Mutations in a nanobody against a Bacillaceae PH domain-containing protein

The target is a PH domain-containing protein from Bacillaceae.

Target sequence: MLISHPYIKVNRKIMNNEQHLIEIEENLVLYKDKVISASDYFHLQDVLDMSFKSISGDSGFLYLHTNRGVFSFHTKTNPVEFIHFYHHLKEKR

Starting nanobody, numbered sequentially along the chain: QVQLQESGGGLVQAGGSLRLSCAASGRIDSNALFAWFRQTPGKEREFVAAIGMKSGSTLYADSVKGRLTISRGNAKNTVSLQMNVLKPDDTAVYYCAAYTYINNRYRRYWGQGTQVTVSS

This is the structural model for those sequences.
């Protein structure tokens, strides 16, 4: 792997007949040829763009713009270094 | 505005070593990525190595893996390229590049380049 970046994934669990939302930390992982999340596998050629929208300070949403639509990842830390590696891999020259 | 200055190029015999440096002036965010590229006459510019300034994560072209090492320098916004076991095929102009994110804009900046010549 080249670089990873943590994001928050919300899982729904039922305990004592009550619905609970549980936040867990997962990683978005960049390789030379792919991007992998907890739930999805993307060939790098199918990731058309990557962007970040800050909501508060370093926190916000990282977006993967793919041939399967847009996937969002809630990040608590600034993912700009991760995005720079992605841009580098797409430009190559 | 960012300006990059390479240094450390020169003439070296095959099998020798050389250390390049790149220093940046102007505003650079702490999440910047620095990279080295090289170009020989008549060929397209090719990637050599990159480093993330926040994490220290590195990436190398397959052609240079194990012989060239990119690292963060001692001074702020400085990177170096340690070049070992040099071959005539390593002869090129070496360019520093920096990827920045300032005022919601992604930019890539280039240095002027430094010549490396490896004699047989």
């Amino acid at each position: 792997m080249l670089i990873s970046h943590p994001y928050i994934k919300v899982n729904r669990k039922i305990m004592n007949n009550e619905q609970h939302l549980i936040e867990i930390e997962e990683n978005l992982v960049l390789y030379k040829d792919k991007v992998i999340s907890a739930s999805d596998y993307f060939h790098l050629q199918d990731v058309l763009d990557m962007s970040f929208k800050s909501i508060s300070g370093d926190s916000g949403f990282l977006y993967l713009h793919t041939n399967r639509g847009v996937f969002s990842f809630h990040t608590k830390t600034n993912p700009v270094e991760f995005i720079h590696f992605y841009h580098h891999l797409k430009e190559k020259r | 505005q960012v300006q990059l200055q390479e240094s450390g190029g020169g003439l070296v015999q095959a099998g020798g070593s050389l250390r390049l440096s790149c220093a940046a002036s102007g505003r650079i965010d702490s999440n910047a990525l620095f990279a080295w590229f090289r170009q020989t006459p008549g060929k397209e510019r090719e990637f050599v190595a990159a480093i993330g300034m926040k994490s220290g994560s590195t990436l190398y072209a397959d052609s240079v893996k194990g012989r060239l090492t990119i690292s963060r320098g001692n001074a702020k916004n400085t990177v170096s390229l340690q070049m070992n076991v040099l071959k005539p095929d390593d002869t090129a102009v070496y360019y520093c590049a920096a990827y920045t994110y300032i005022n919601n804009r992604y930019r890539r900046y280039w240095g002027q380049g430094t010549q490396v010549t490896v004699s047989s």

All structures and binding outcomes here are predictions, with no experimental measurements behind them.

The first mutant carries D29I, in CDR1, where the aspartate grazes target Val80 and His84. Predicted binding is greatly diminished relative to the starting design. The isoleucine finds no steady partner, and binder Tyr106 loses its packing against target Ile83 and His84. A polar side chain may suit this edge better.

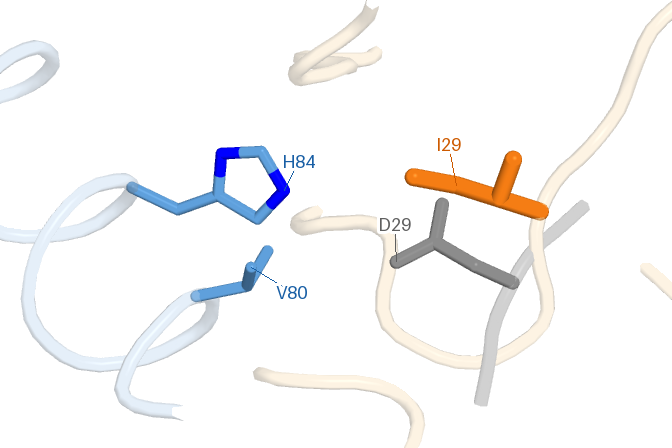
D29I near target Val80 and His84, with the old side chain gray, the new one orange and target residues blue. In every panel, a dashed line is a polar contact in that particular model; the text counts only contacts that most of the models share.

I51V and S55K alter CDR2, where the isoleucine brushes target Phe85 and the serine hydrogen-bonds to target Glu81 through both backbone and side chain. The pair sharply weakens the modelled interaction, leaving no reliable pose. Lysine could complement glutamate in charge but may be too long here, although neither mutation is isolated.

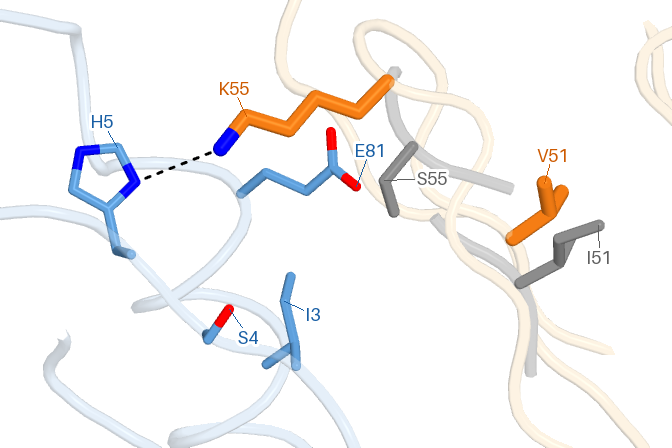
S55K and I51V with target Ile3, Ser4, His5 and Glu81.

S55G removes that serine's hydroxyl, while Y101L replaces a CDR3 tyrosine resting on target Val80. Introducing both greatly decreases predicted affinity. The glycine keeps only the backbone bond to target Glu81, and the leucine scarcely reaches target Val80 and His84. Either loss could contribute.

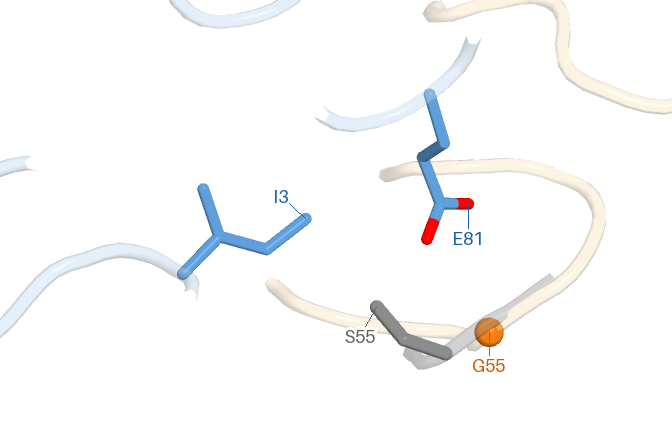
S55G with target Ile3 and Glu81.

Y99H and T100R change CDR3. The tyrosine packs against target His84 and His88, hydrogen-bonding to the latter, and the threonine skims His84. The mutations severely compromise computed affinity. Both new residues make only glancing contact with target His84, and binder Arg108 loses its bond to the target Arg93 backbone. Histidine may be too short to replace the tyrosine.

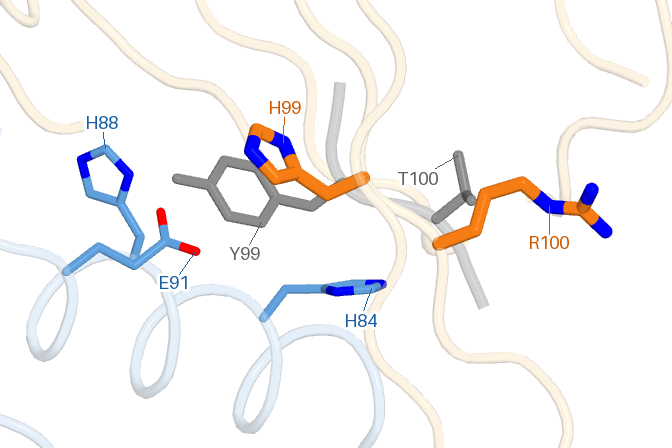
Y99H and T100R with target His84, His88 and Glu91.

Next R108D is examined, at a CDR3 arginine that forms a salt bridge with target Glu91 and bonds to the target Arg93 backbone. Predicted binding is much diminished, and the complex cannot be modelled with confidence. The reversed charge probably turns attraction to the glutamate into repulsion.

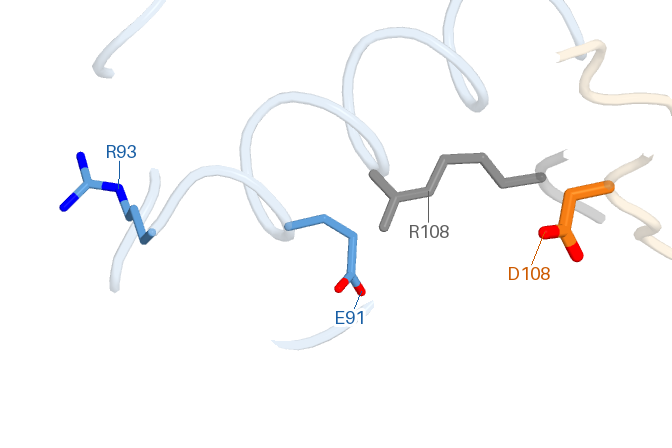
R108D with target Glu91 and Arg93.

K54G removes a CDR2 lysine whose backbone hydrogen-bonds to target Glu81. It greatly weakens the predicted interaction. The bond survives, so the contacts do not explain the loss; glycine may make the loop too flexible.

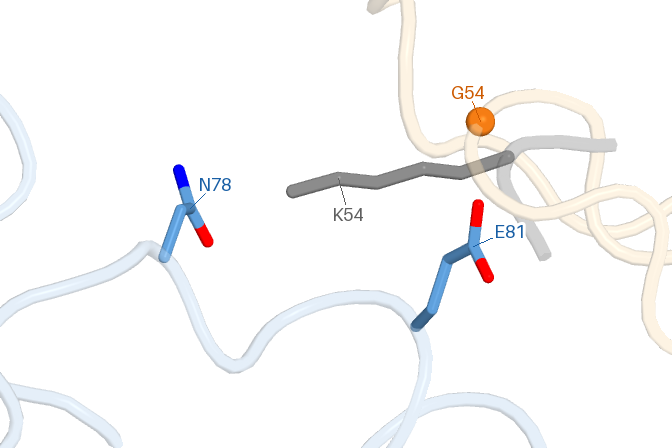
K54G with target Asn78 and Glu81.

N31G replaces a CDR1 asparagine lying against target Val80 and Glu81, and Y106V a CDR3 tyrosine covering target Ile83, His84 and His87. Introducing them leaves predicted affinity about unchanged, and neither is kept. The glycine makes only faint contacts and the valine retains just target His87, suggesting that neither original side chain is indispensable.

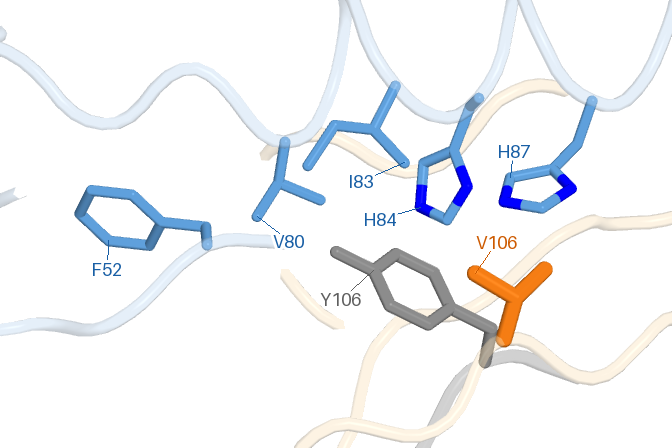
Y106V with target Phe52, Val80, Ile83, His84 and His87.

T100V swaps a hydroxyl for a methyl on the threonine that skims target His84. The mutation boosts predicted affinity, and this mutant becomes the best design so far. Valine makes the same slight contact, while binder Asp29 gains a hydrogen bond to target His84. The benefit may be indirect, through the way the loops settle.

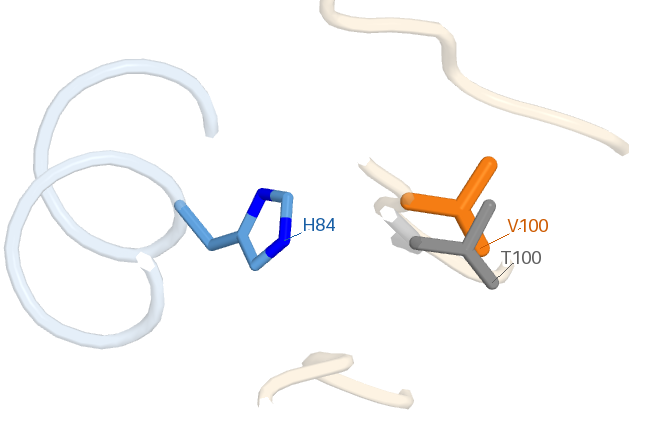
T100V beside target His84.

On that background, N31R and S55Y are examined, enlarging the asparagine beside target Val80 and Glu81 and the serine bonded to Glu81. Computed binding is strongly diminished, with no dependable pose. Crowding around the glutamate by either side chain is a plausible cause.

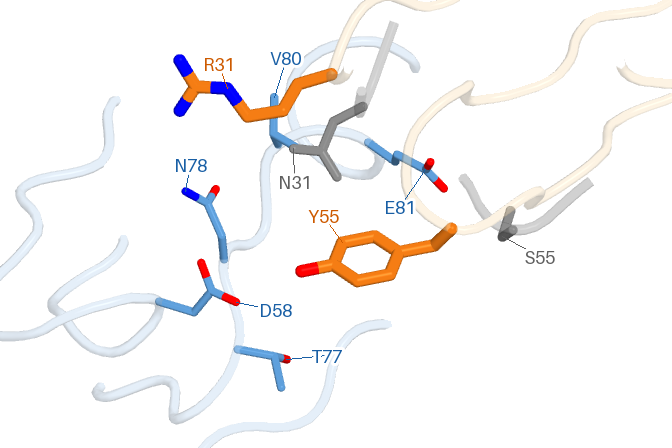
S55Y and N31R with target Asp58, Thr77, Asn78, Val80 and Glu81.

L33R, S55N and R108F replace a CDR1 leucine packed against target His84 and Phe85, the serine at target Glu81, and the arginine paired with target Glu91. Together they greatly weaken the predicted interaction, and the binder's placement becomes uncertain. Burying a charge and removing a salt bridge could both be costly, but the three effects cannot be separated.

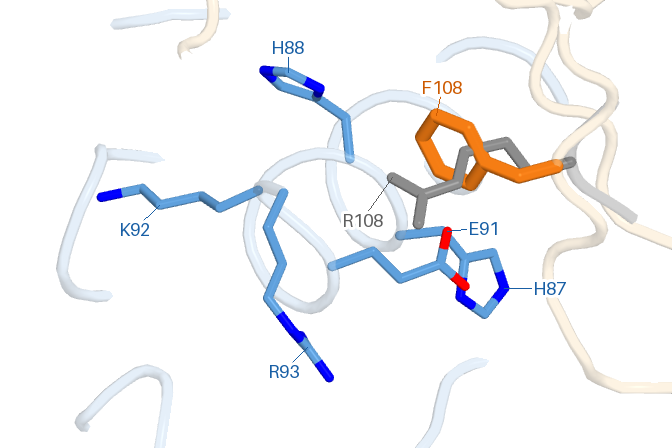
R108F, laid onto the earlier design's pose, with target His87, His88, Glu91, Lys92 and Arg93.

G52Y, Y99R and Y101M come together. The CDR2 glycine lightly touches target Glu81 and Phe85, binder Tyr99 contacts target His84, His87 and His88, and binder Tyr101 now only grazes target Val80 and His84. Introducing the set greatly decreases predicted affinity and yields no trustworthy pose. A ring may not fit in the glycine's place, though any of the three could be responsible.

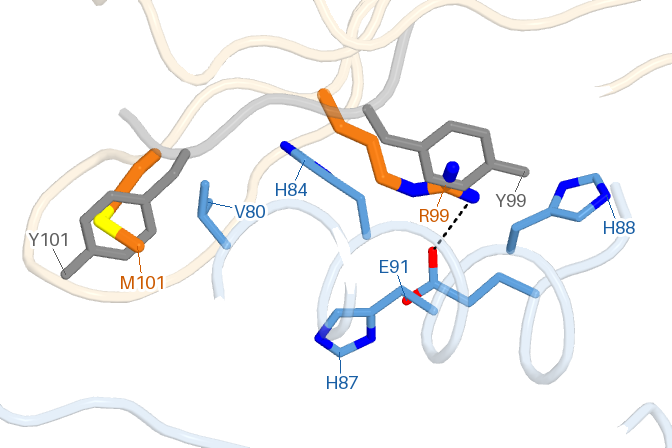
Y99R and Y101M with target Val80, His84, His87, His88 and Glu91.

G52F alone puts a ring on that glycine near target Glu81 and Phe85. The mutation severely compromises computed affinity, again without a convincing pose. There is probably no room for a large side chain, which could also account for the preceding result.

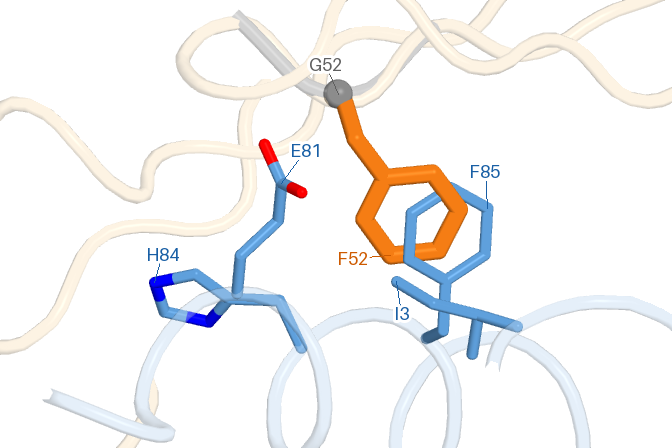
G52F, laid onto the earlier design's pose, with target Ile3, Glu81, His84 and Phe85.

Here S55L and Y99Q are examined, at the serine bonded to target Glu81 and the tyrosine spanning the three target histidines. Predicted binding is greatly diminished. Leucine packs against the glutamate and keeps the backbone bond, but has no hydroxyl to offer. Glutamine engages only target His84, and the salt bridge from binder Arg108 to target Glu91 disappears. The new contacts apparently cannot offset these losses.

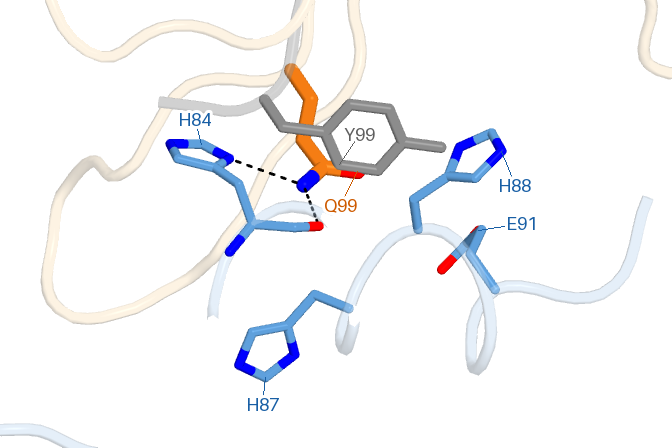
Y99Q with target His84, His87, His88 and Glu91.

Y101Q replaces the tyrosine that grazes target Val80 and His84. It leaves the modelled interaction essentially alone and is not carried forward. Glutamine packs against the valine, so an aromatic ring seems unnecessary here.

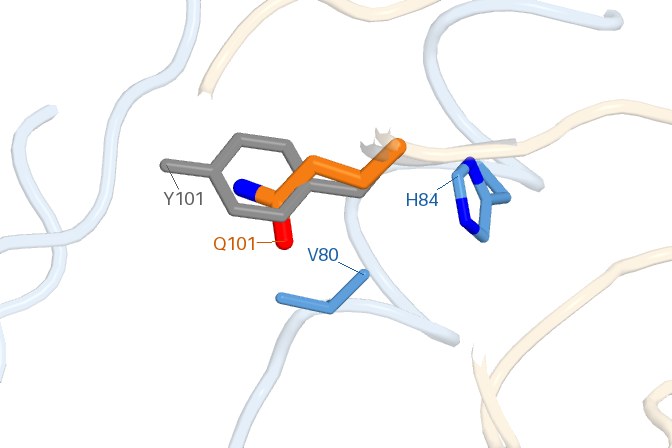
Y101Q with target Val80 and His84.

S55N, V100N and Y106I alter the serine at target Glu81, the valine near target His84, and the tyrosine over target Ile83, His84 and His87. Introducing them decreases predicted affinity by a wide margin, and no pose is well supported. The cause is unresolved, although every mutant lacking binder Ser55 has fared poorly.

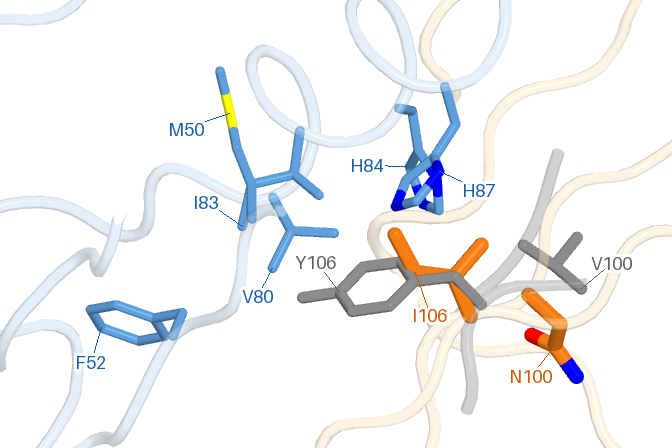
Y106I and V100N with target Met50, Phe52, Val80, Ile83, His84 and His87.

S57I replaces a CDR2 serine now just brushing target Phe85, and Y106F removes the hydroxyl from the tyrosine over target Ile83, His84 and His87. The pair boosts predicted affinity and is kept in the best design so far. Isoleucine packs against target Ile3 and Phe85, while phenylalanine retains the tyrosine's contacts and adds target Val80. Fuller hydrophobic packing at either site, or both, is the likely reason.

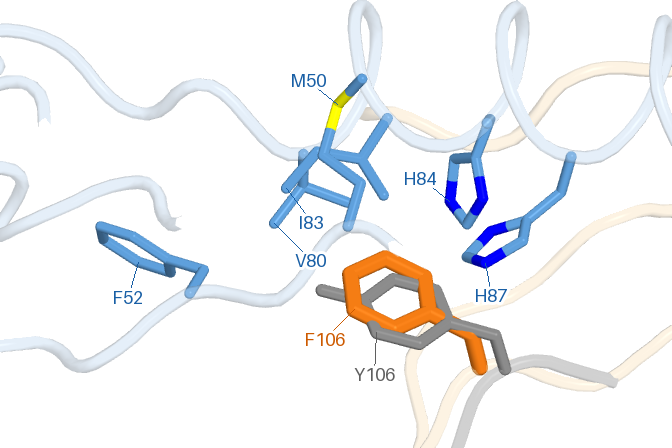
Y106F with target Met50, Phe52, Val80, Ile83, His84 and His87.

N31G, L59D and Y99R are then examined. The asparagine lies against target Val80 and Glu81, the CDR2 leucine against target Leu2 and Phe85, and the tyrosine across target His84, His87 and His88. Predicted binding is enhanced, and all three are retained. The glycine makes little contact, but the aspartate forms salt bridges with target Lys32 and Lys92 and a hydrogen bond with target His88. The arginine still spans the histidines and adds a salt bridge and a backbone hydrogen bond to target Glu91. Better charge pairing probably explains the gain, though no single mutation can be credited. The earlier loss with Y99R may therefore have come from its companions.

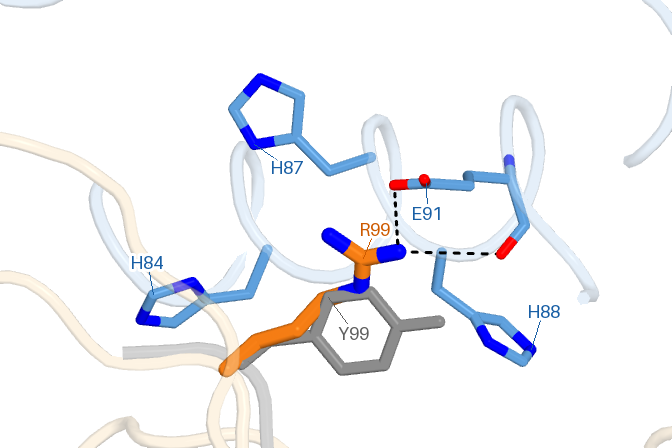
Y99R with target His84, His87, His88 and Glu91.

This mutant is the best overall. It carries N31G, S57I, L59D, Y99R, T100V and Y106F, has a confidently modelled interface, and is predicted to bind far better than the starting design.

Final sequence: QVQLQESGGGLVQAGGSLRLSCAASGRIDSGALFAWFRQTPGKEREFVAAIGMKSGITDYADSVKGRLTISRGNAKNTVSLQMNVLKPDDTAVYYCAARVYINNRFRRYWGQGTQVTVSS

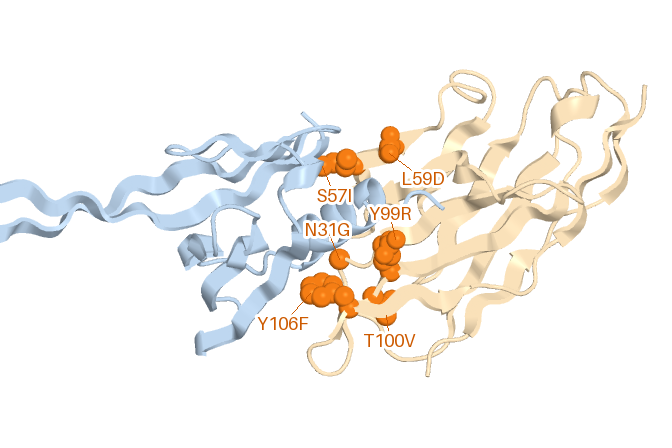
The final complex, with the target pale blue, the binder pale orange and side chains that differ from the start as orange spheres.

The predictions favor a binder that covers the target helix from Val80 to His88 and pairs with the charges around it. Binder Leu33, Phe47, Ile57 and Phe106 provide nonpolar packing, while position 99 seems to need a side chain long enough to span target His84, His87 and His88, as tyrosine and arginine do. Target Glu81 is held by the backbone of binder residues 53 to 55 and the hydroxyl of Ser55. Positive side chains at binder 99 and 108 meet target Glu91, and negative ones at binder 59 and 44 meet target Lys32 and Lys92, and Arg93, respectively. Valine is favored over threonine at binder 100, while positions 31 and 101 allow some variation.

The predictions argue against a ring at binder 52, glycine at 54, isoleucine in place of Asp29, and a negative charge at 108. Binder Ser55 is also best retained, although it was only ever changed alongside other residues.